Student: How does a binder cover a greasy helical surface while accommodating the charged side chains around it?

Tutor: That is the problem posed by this zinc ribbon domain-containing protein from Sorangium cellulosum. All structures and binding effects here are computed, not measured.

Student: The target sequence is: MEQVLVEKKVLAASERLSVAQEQLDAAMQGPGGSRPDVEAMKEVSERLREARACIEQLQQHIESTAEAVPSMRHCPACGASIRAKATLCGHCWTKVSPTL

The starting minibinder is: QQQDQEQQWFFKFFKRFFDFASETFETRSIIEAIKKFKEAMLLLKKNGFSNSDDFRDLFEDLEEIFRDLFDAFKENFQ

Co-folded model of the target and the binder:
Amino acid sequence: MEQVLVEKKVLAASERLSVAQEQLDAAMQGPGGSRPDVEAMKEVSERLREARACIEQLQQHIESTAEAVPSMRHCPACGASIRAKATLCGHCWTKVSPTL
Amino acid sequence: QQQDQEQQWFFKFFKRFFDFASETFETRSIIEAIKKFKEAMLLLKKNGFSNSDDFRDLFEDLEEIFRDLFDAFKENFQ
Repeated sequence: MEQVLVEKKVLAASERLSVAQEQLDAAMQGPGGSRPDVEAMKEVSERLREARACIEQLQQHIESTAEAVPSMRHCPACGASIRAKATLCGHCWTKVSPTL
Repeated sequence: QQQDQEQQWFFKFFKRFFDFASETFETRSIIEAIKKFKEAMLLLKKNGFSNSDDFRDLFEDLEEIFRDLFDAFKENFQ
């Protein structure tokens, strides 16, 4: 696992989601906001804002812990390299007990 | 029948992801984002926006973003 690769993918998704949010918000304001489906659009916009907030928290958390290098171990079921604190192998999906 | 397969895939995928990821702050945050994102996509579909000329591209973009987020998170477990 490369934390830099995961961080890049999360950042790209956040940027695309922000663009999508702006497009939705612009559609609600475009011709005066009198569309008959505006209430549904507001609900969609709220769900997108909530998703963006979660991703932003994740981005800040990743940045604040970027110097940490996780301890690694081998999955007892398939032998793949996994984090020592992992409770599930991402390769074989077997539940594992954390060693630390 | 196609709807049933898509719903089964999505529930199995989400449950496995949630069960696996509830142990850390990073994974809880992205699980919540995916959950809210799915709710938004369902609302768009229920209100017919996925077939609207105004919102078809938006719905497709959101679907791609959802898959990119999942792929990024899946790599985190390898």

Taking the best binder so far as the template, what happens with L to I at position 43 and F to L at position 49?

Tutor: Binding probably improves, making this the template. On the binder's second helix, I43 keeps target E43 and V44 and adds target A40. The smaller loop residue L49 keeps target D37 but loses A40 and M41. Either replacement could be responsible.

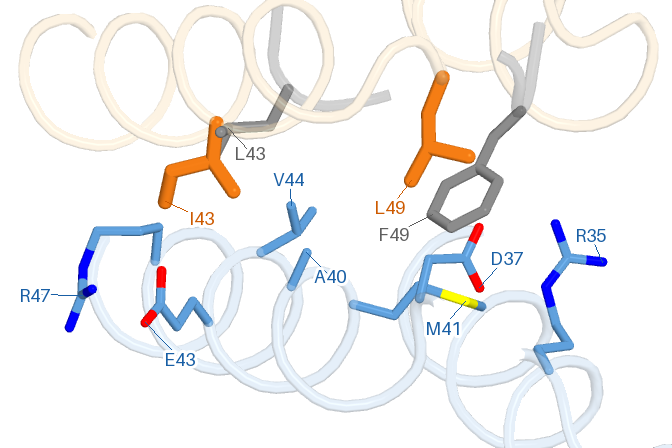
Positions 43 (L to I) and 49 (F to L) near target D37, A40 and V44, with old side chains gray, new ones orange and the target blue. Only one of the repeated predictions is pictured each time, with dashes for its possible hydrogen bonds; a bond that most other predictions lack is treated as absent in the text.

Student: Tell me plainly whether L to F at position 44 with Q to R at position 78 helps or harms.

Tutor: It is predicted to harm. F44 still meets only target V44. The terminal glutamine packs against target I82 and hydrogen-bonds to the backbones of R83 and G90, whereas arginine finds no lasting partner, which may explain the loss.

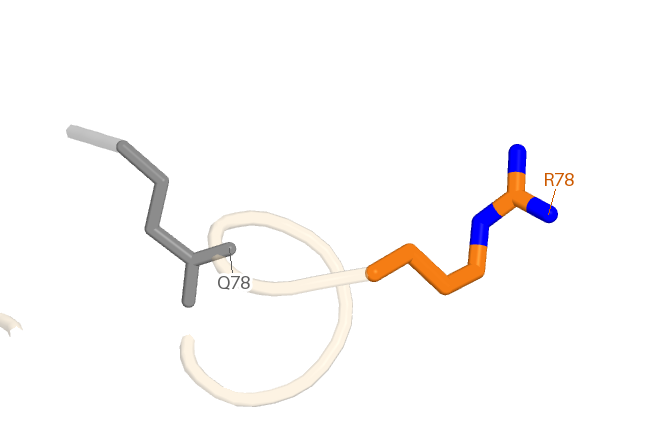
Q to R at position 78, with no target residue close enough to draw.

Student: True or false: A to P at position 21, F to L at position 25 and E to D at position 26 would boost affinity.

Tutor: False; predicted affinity goes down. P21 gains contact with target T87 and K95, but L25 loses target Q57, and D26 loses the hydrogen bond to target H61. The shorter side chains may lack the reach.

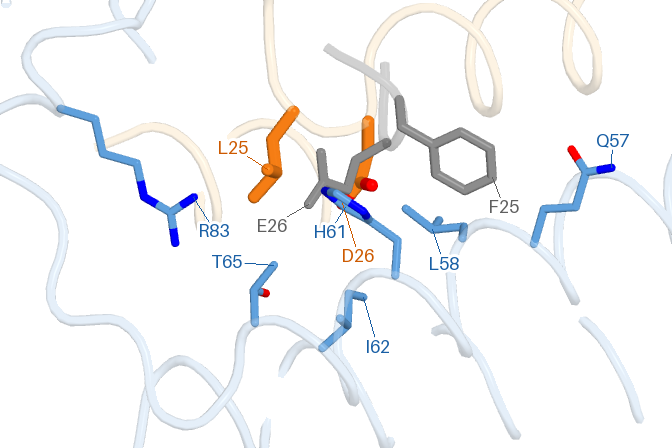
E to D at position 26 and F to L at position 25, near target Q57, L58 and H61.

Student: What is the expected outcome of E to I at position 23, I to L at position 30 and D to N at position 61?

Tutor: Probably improved binding, and all three enter the template. On the third helix, N61 trades a salt bridge with target R16 for hydrogen bonds to that residue's backbone and to target Q23. L30 keeps target L58, and I23 has no stable partner. The pose also shifts, so credit is hard to assign.

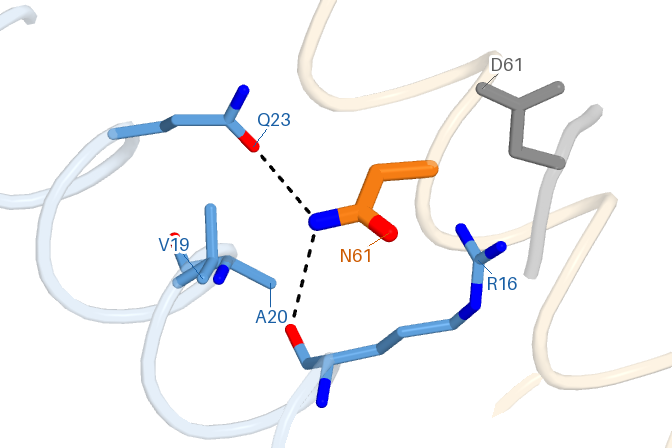
D to N at position 61, near target R16 and Q23.

Student: Would ordering A to P at position 40 with D to S at position 54 give me a better binder?

Tutor: No, a far worse one is predicted, with no reliable placement on the target. Binder A40 sits mid-helix, grazing target V44, R47 and L48, and proline could distort that helix. Loop residue D54 only brushes target A27, though its replacement may contribute.

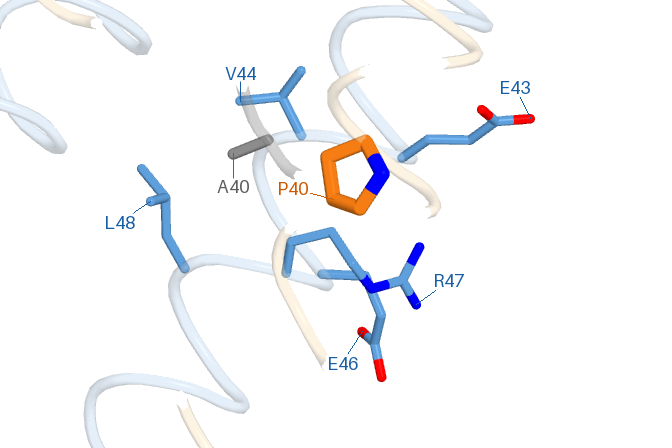
A to P at position 40, overlaid on the template's pose near target V44, R47 and L48.

Student: What happens when the binder carries F to Q at position 25 and E to I at position 32?

Tutor: Binding probably stays level, so the template stands. Q25 gives up the ring's contact with target H61, while I32 settles against target C54. The effects may offset each other.

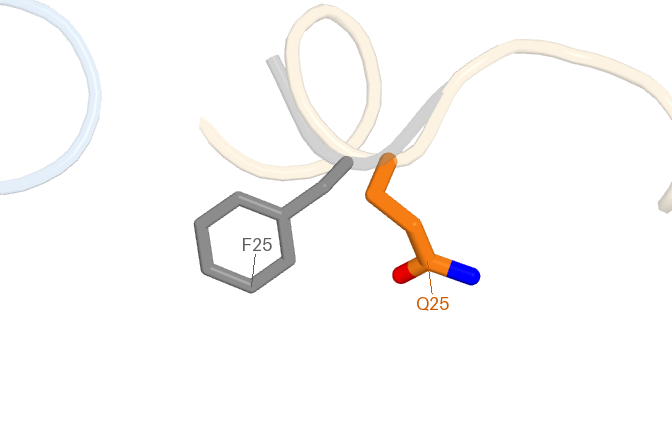
F to Q at position 25, with no target residue close enough to draw.

Student: Does E to D at position 39 with E to I at position 64 help or harm?

Tutor: Neither, really, in the prediction. The shorter D39 touches target R47 without the salt bridge, while I64 gains packing against target R16.

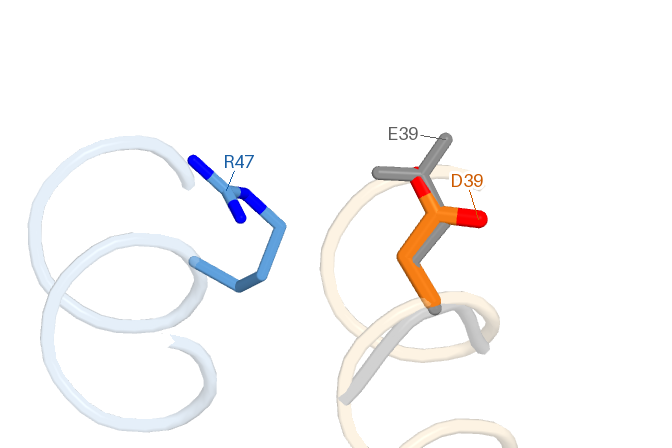
E to D at position 39, beside target R47.

Student: True or false: E to V at position 26, A to E at position 40 and E to Q at position 75 would boost affinity.

Tutor: False; predicted affinity falls sharply, and no convincing complex emerges. In the template, E26 rests on target H61 and E75 grazes target L5. Glutamate at position 40 would put bulk and charge near target V44 and L48. Like the proline variant, this suggests alanine suits that spot, though neither isolates it.

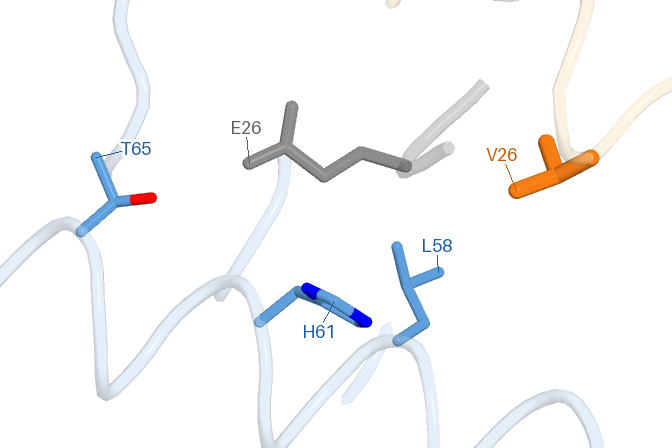
E to V at position 26, overlaid on the template's pose near target L58 and H61.

Student: What do you expect from F to I at position 37 and F to L at position 77?

Tutor: Probably improved binding, giving a new template. F37 touches target L17, L48, A51 and I55, whereas I37 keeps only A51. Position 77 has no lasting contact either way. Binder I65 and L69 gain target L17 and I55 respectively, so removing a ring may let the helices settle differently.

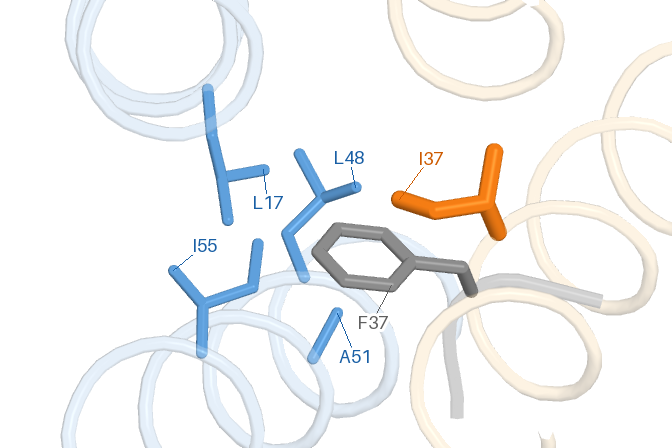
F to I at position 37, among target L17, L48, A51 and I55.

Student: Would S to Y at position 22, I to T at position 65 and N to I at position 76 give me a better binder?

Tutor: No, an equivalent one is expected. Loop residue Y22 packs against target T87 with a backbone hydrogen bond, and I76 packs against target V6. T65 keeps target L17 and swaps R16 for A13. Its hydroxyl may suit that greasy patch poorly, masking gains elsewhere.

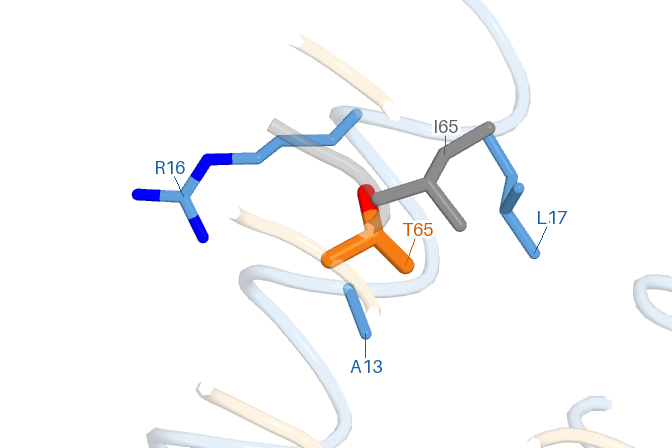
I to T at position 65, near target A13, R16 and L17.

Student: What happens with S to Y at position 22, F to L at position 55 and N to I at position 76?

Tutor: Binding probably improves, and this becomes the template. I76 again covers target V6, a sensible hydrophobic match, while Y22 now has no firm contact. Loop residue L55 keeps target M41 but loses A27. Compared with the previous variant, the gain could come from L55, from retaining I65, or both.

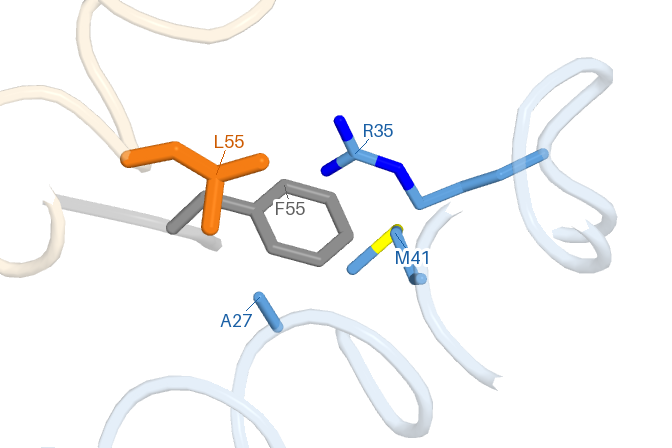
F to L at position 55, near target A27, R35 and M41.

Student: Does D to E at position 19 with S to K at position 29 help or harm?

Tutor: Neither is predicted. Position 19 remains without a partner. The longer K29 leaves target L58 to hydrogen-bond with target Q57, apparently an even exchange.

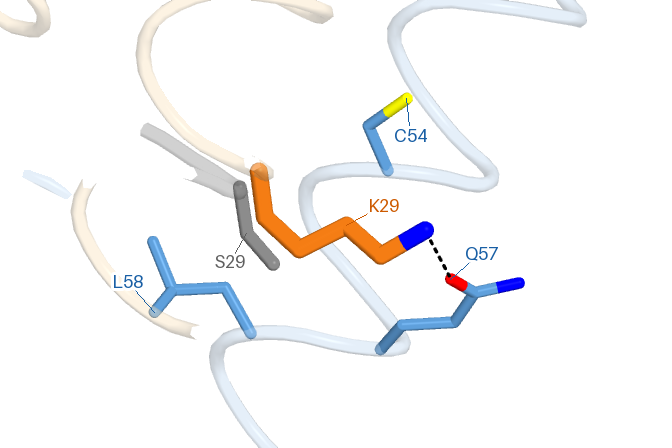
S to K at position 29, near target Q57 and L58.

Student: True or false: F to Y at position 17, S to K at position 29 and A to L at position 72 would boost affinity.

Tutor: False; predicted affinity stays level. Y17 reaches target W93, K29 again finds target Q57, and L72 packs against target V6 and K9. Losses elsewhere, including binder N61's hydrogen bond to target Q23, may cancel these gains.

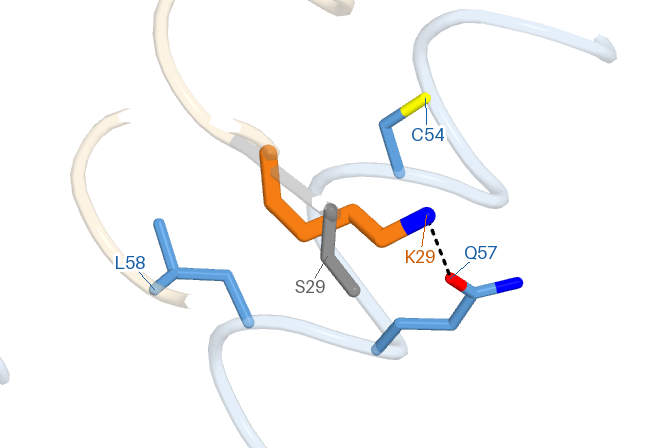
S to K at position 29, beside target C54, Q57 and L58.

Student: What is the expected outcome of F to Y at position 13 and D to E at position 57?

Tutor: Probably unchanged binding. Both preserve the chemistry: either ring on the first helix rests on target W93, and either acid only skims target Q23.

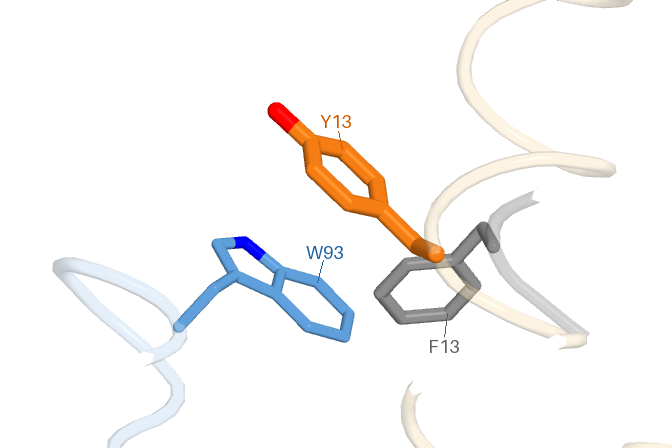
F to Y at position 13, beside target W93.

Student: Would ordering F to L at position 20, E to Q at position 39 and K to E at position 74 give me a better binder?

Tutor: No, a comparable one is predicted. L20 loses a faint contact with target L88, and position 74 stays unengaged. Neutral Q39 still packs against target R47, again suggesting that the salt bridge is dispensable.

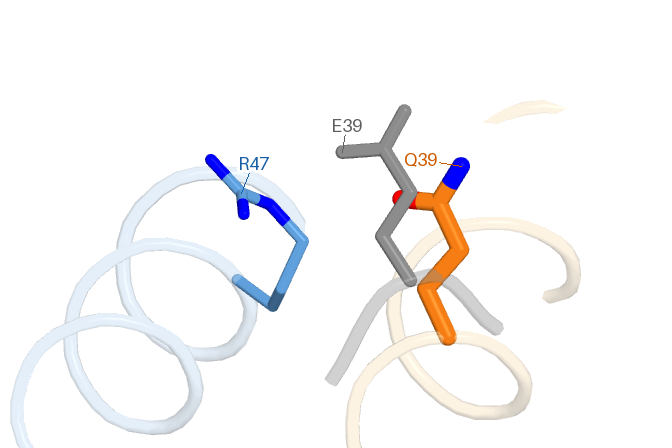
E to Q at position 39, beside target R47.

Student: What happens with L to M at position 55 and I to Y at position 65?

Tutor: Binding probably deteriorates greatly. M55 adds target L24 to M41, and Y65 keeps target R16 and L17 while hydrogen-bonding to R16's backbone. Yet binder N61 loses its packing and hydrogen bond with R16. The ring may crowd this patch, but the contacts hardly explain so large a drop.

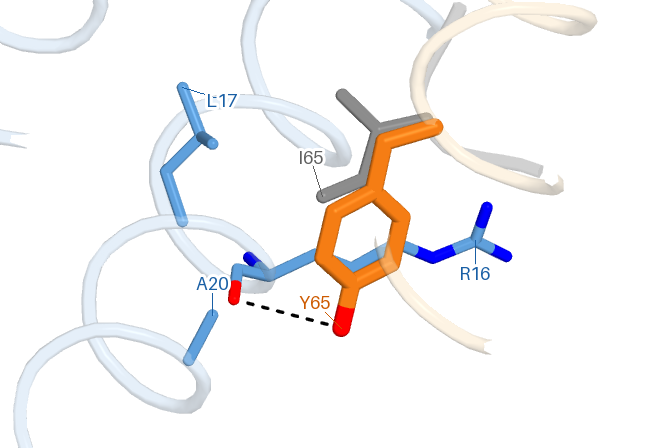
I to Y at position 65, near target R16, L17 and A20.

Student: Which design is best overall?

Tutor: The template that introduces Y22, L55 and I76, predicted to bind far better than the start, with a confidently modelled interface: QQQDQEQQWFFKFFKRFFDFAYITFETRSLIEAIKKIKEAMLILKKNGLSNSDDLRDLFENLEEIFRDLFDAFKEILQ

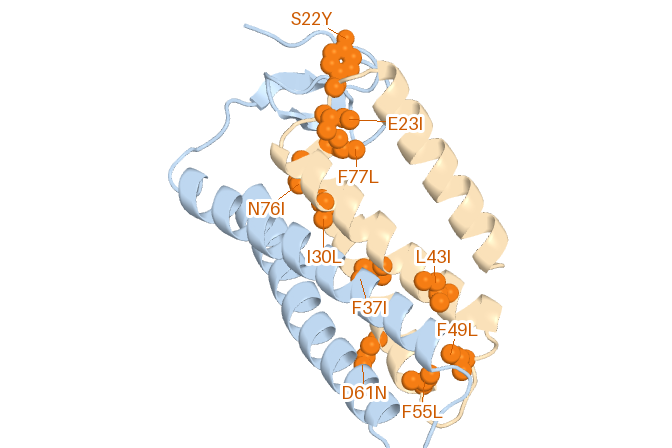
The final complex, with the target pale blue, the binder pale orange and side chains differing from the start as orange spheres.

Student: So what does this target want?

Tutor: The predictions favor medium-sized aliphatic side chains along the binder's second and third helices and the loop between them: L30 on target L58, I37 on A51, I43 and L44 on V44, L55 on M41, I65 on L17, L69 on A13 and I55, and I76 on V6. Among polar contacts, they favor binder N61 hydrogen-bonding to target R16 and Q23, and binder E26 reaching target H61. The charge at position 39 appears optional.

Avoid proline or glutamate at position 40, and be wary of large rings at positions 44 and 65, remembering that every variant combines replacements. Extra contacts alone do not reliably improve predicted binding.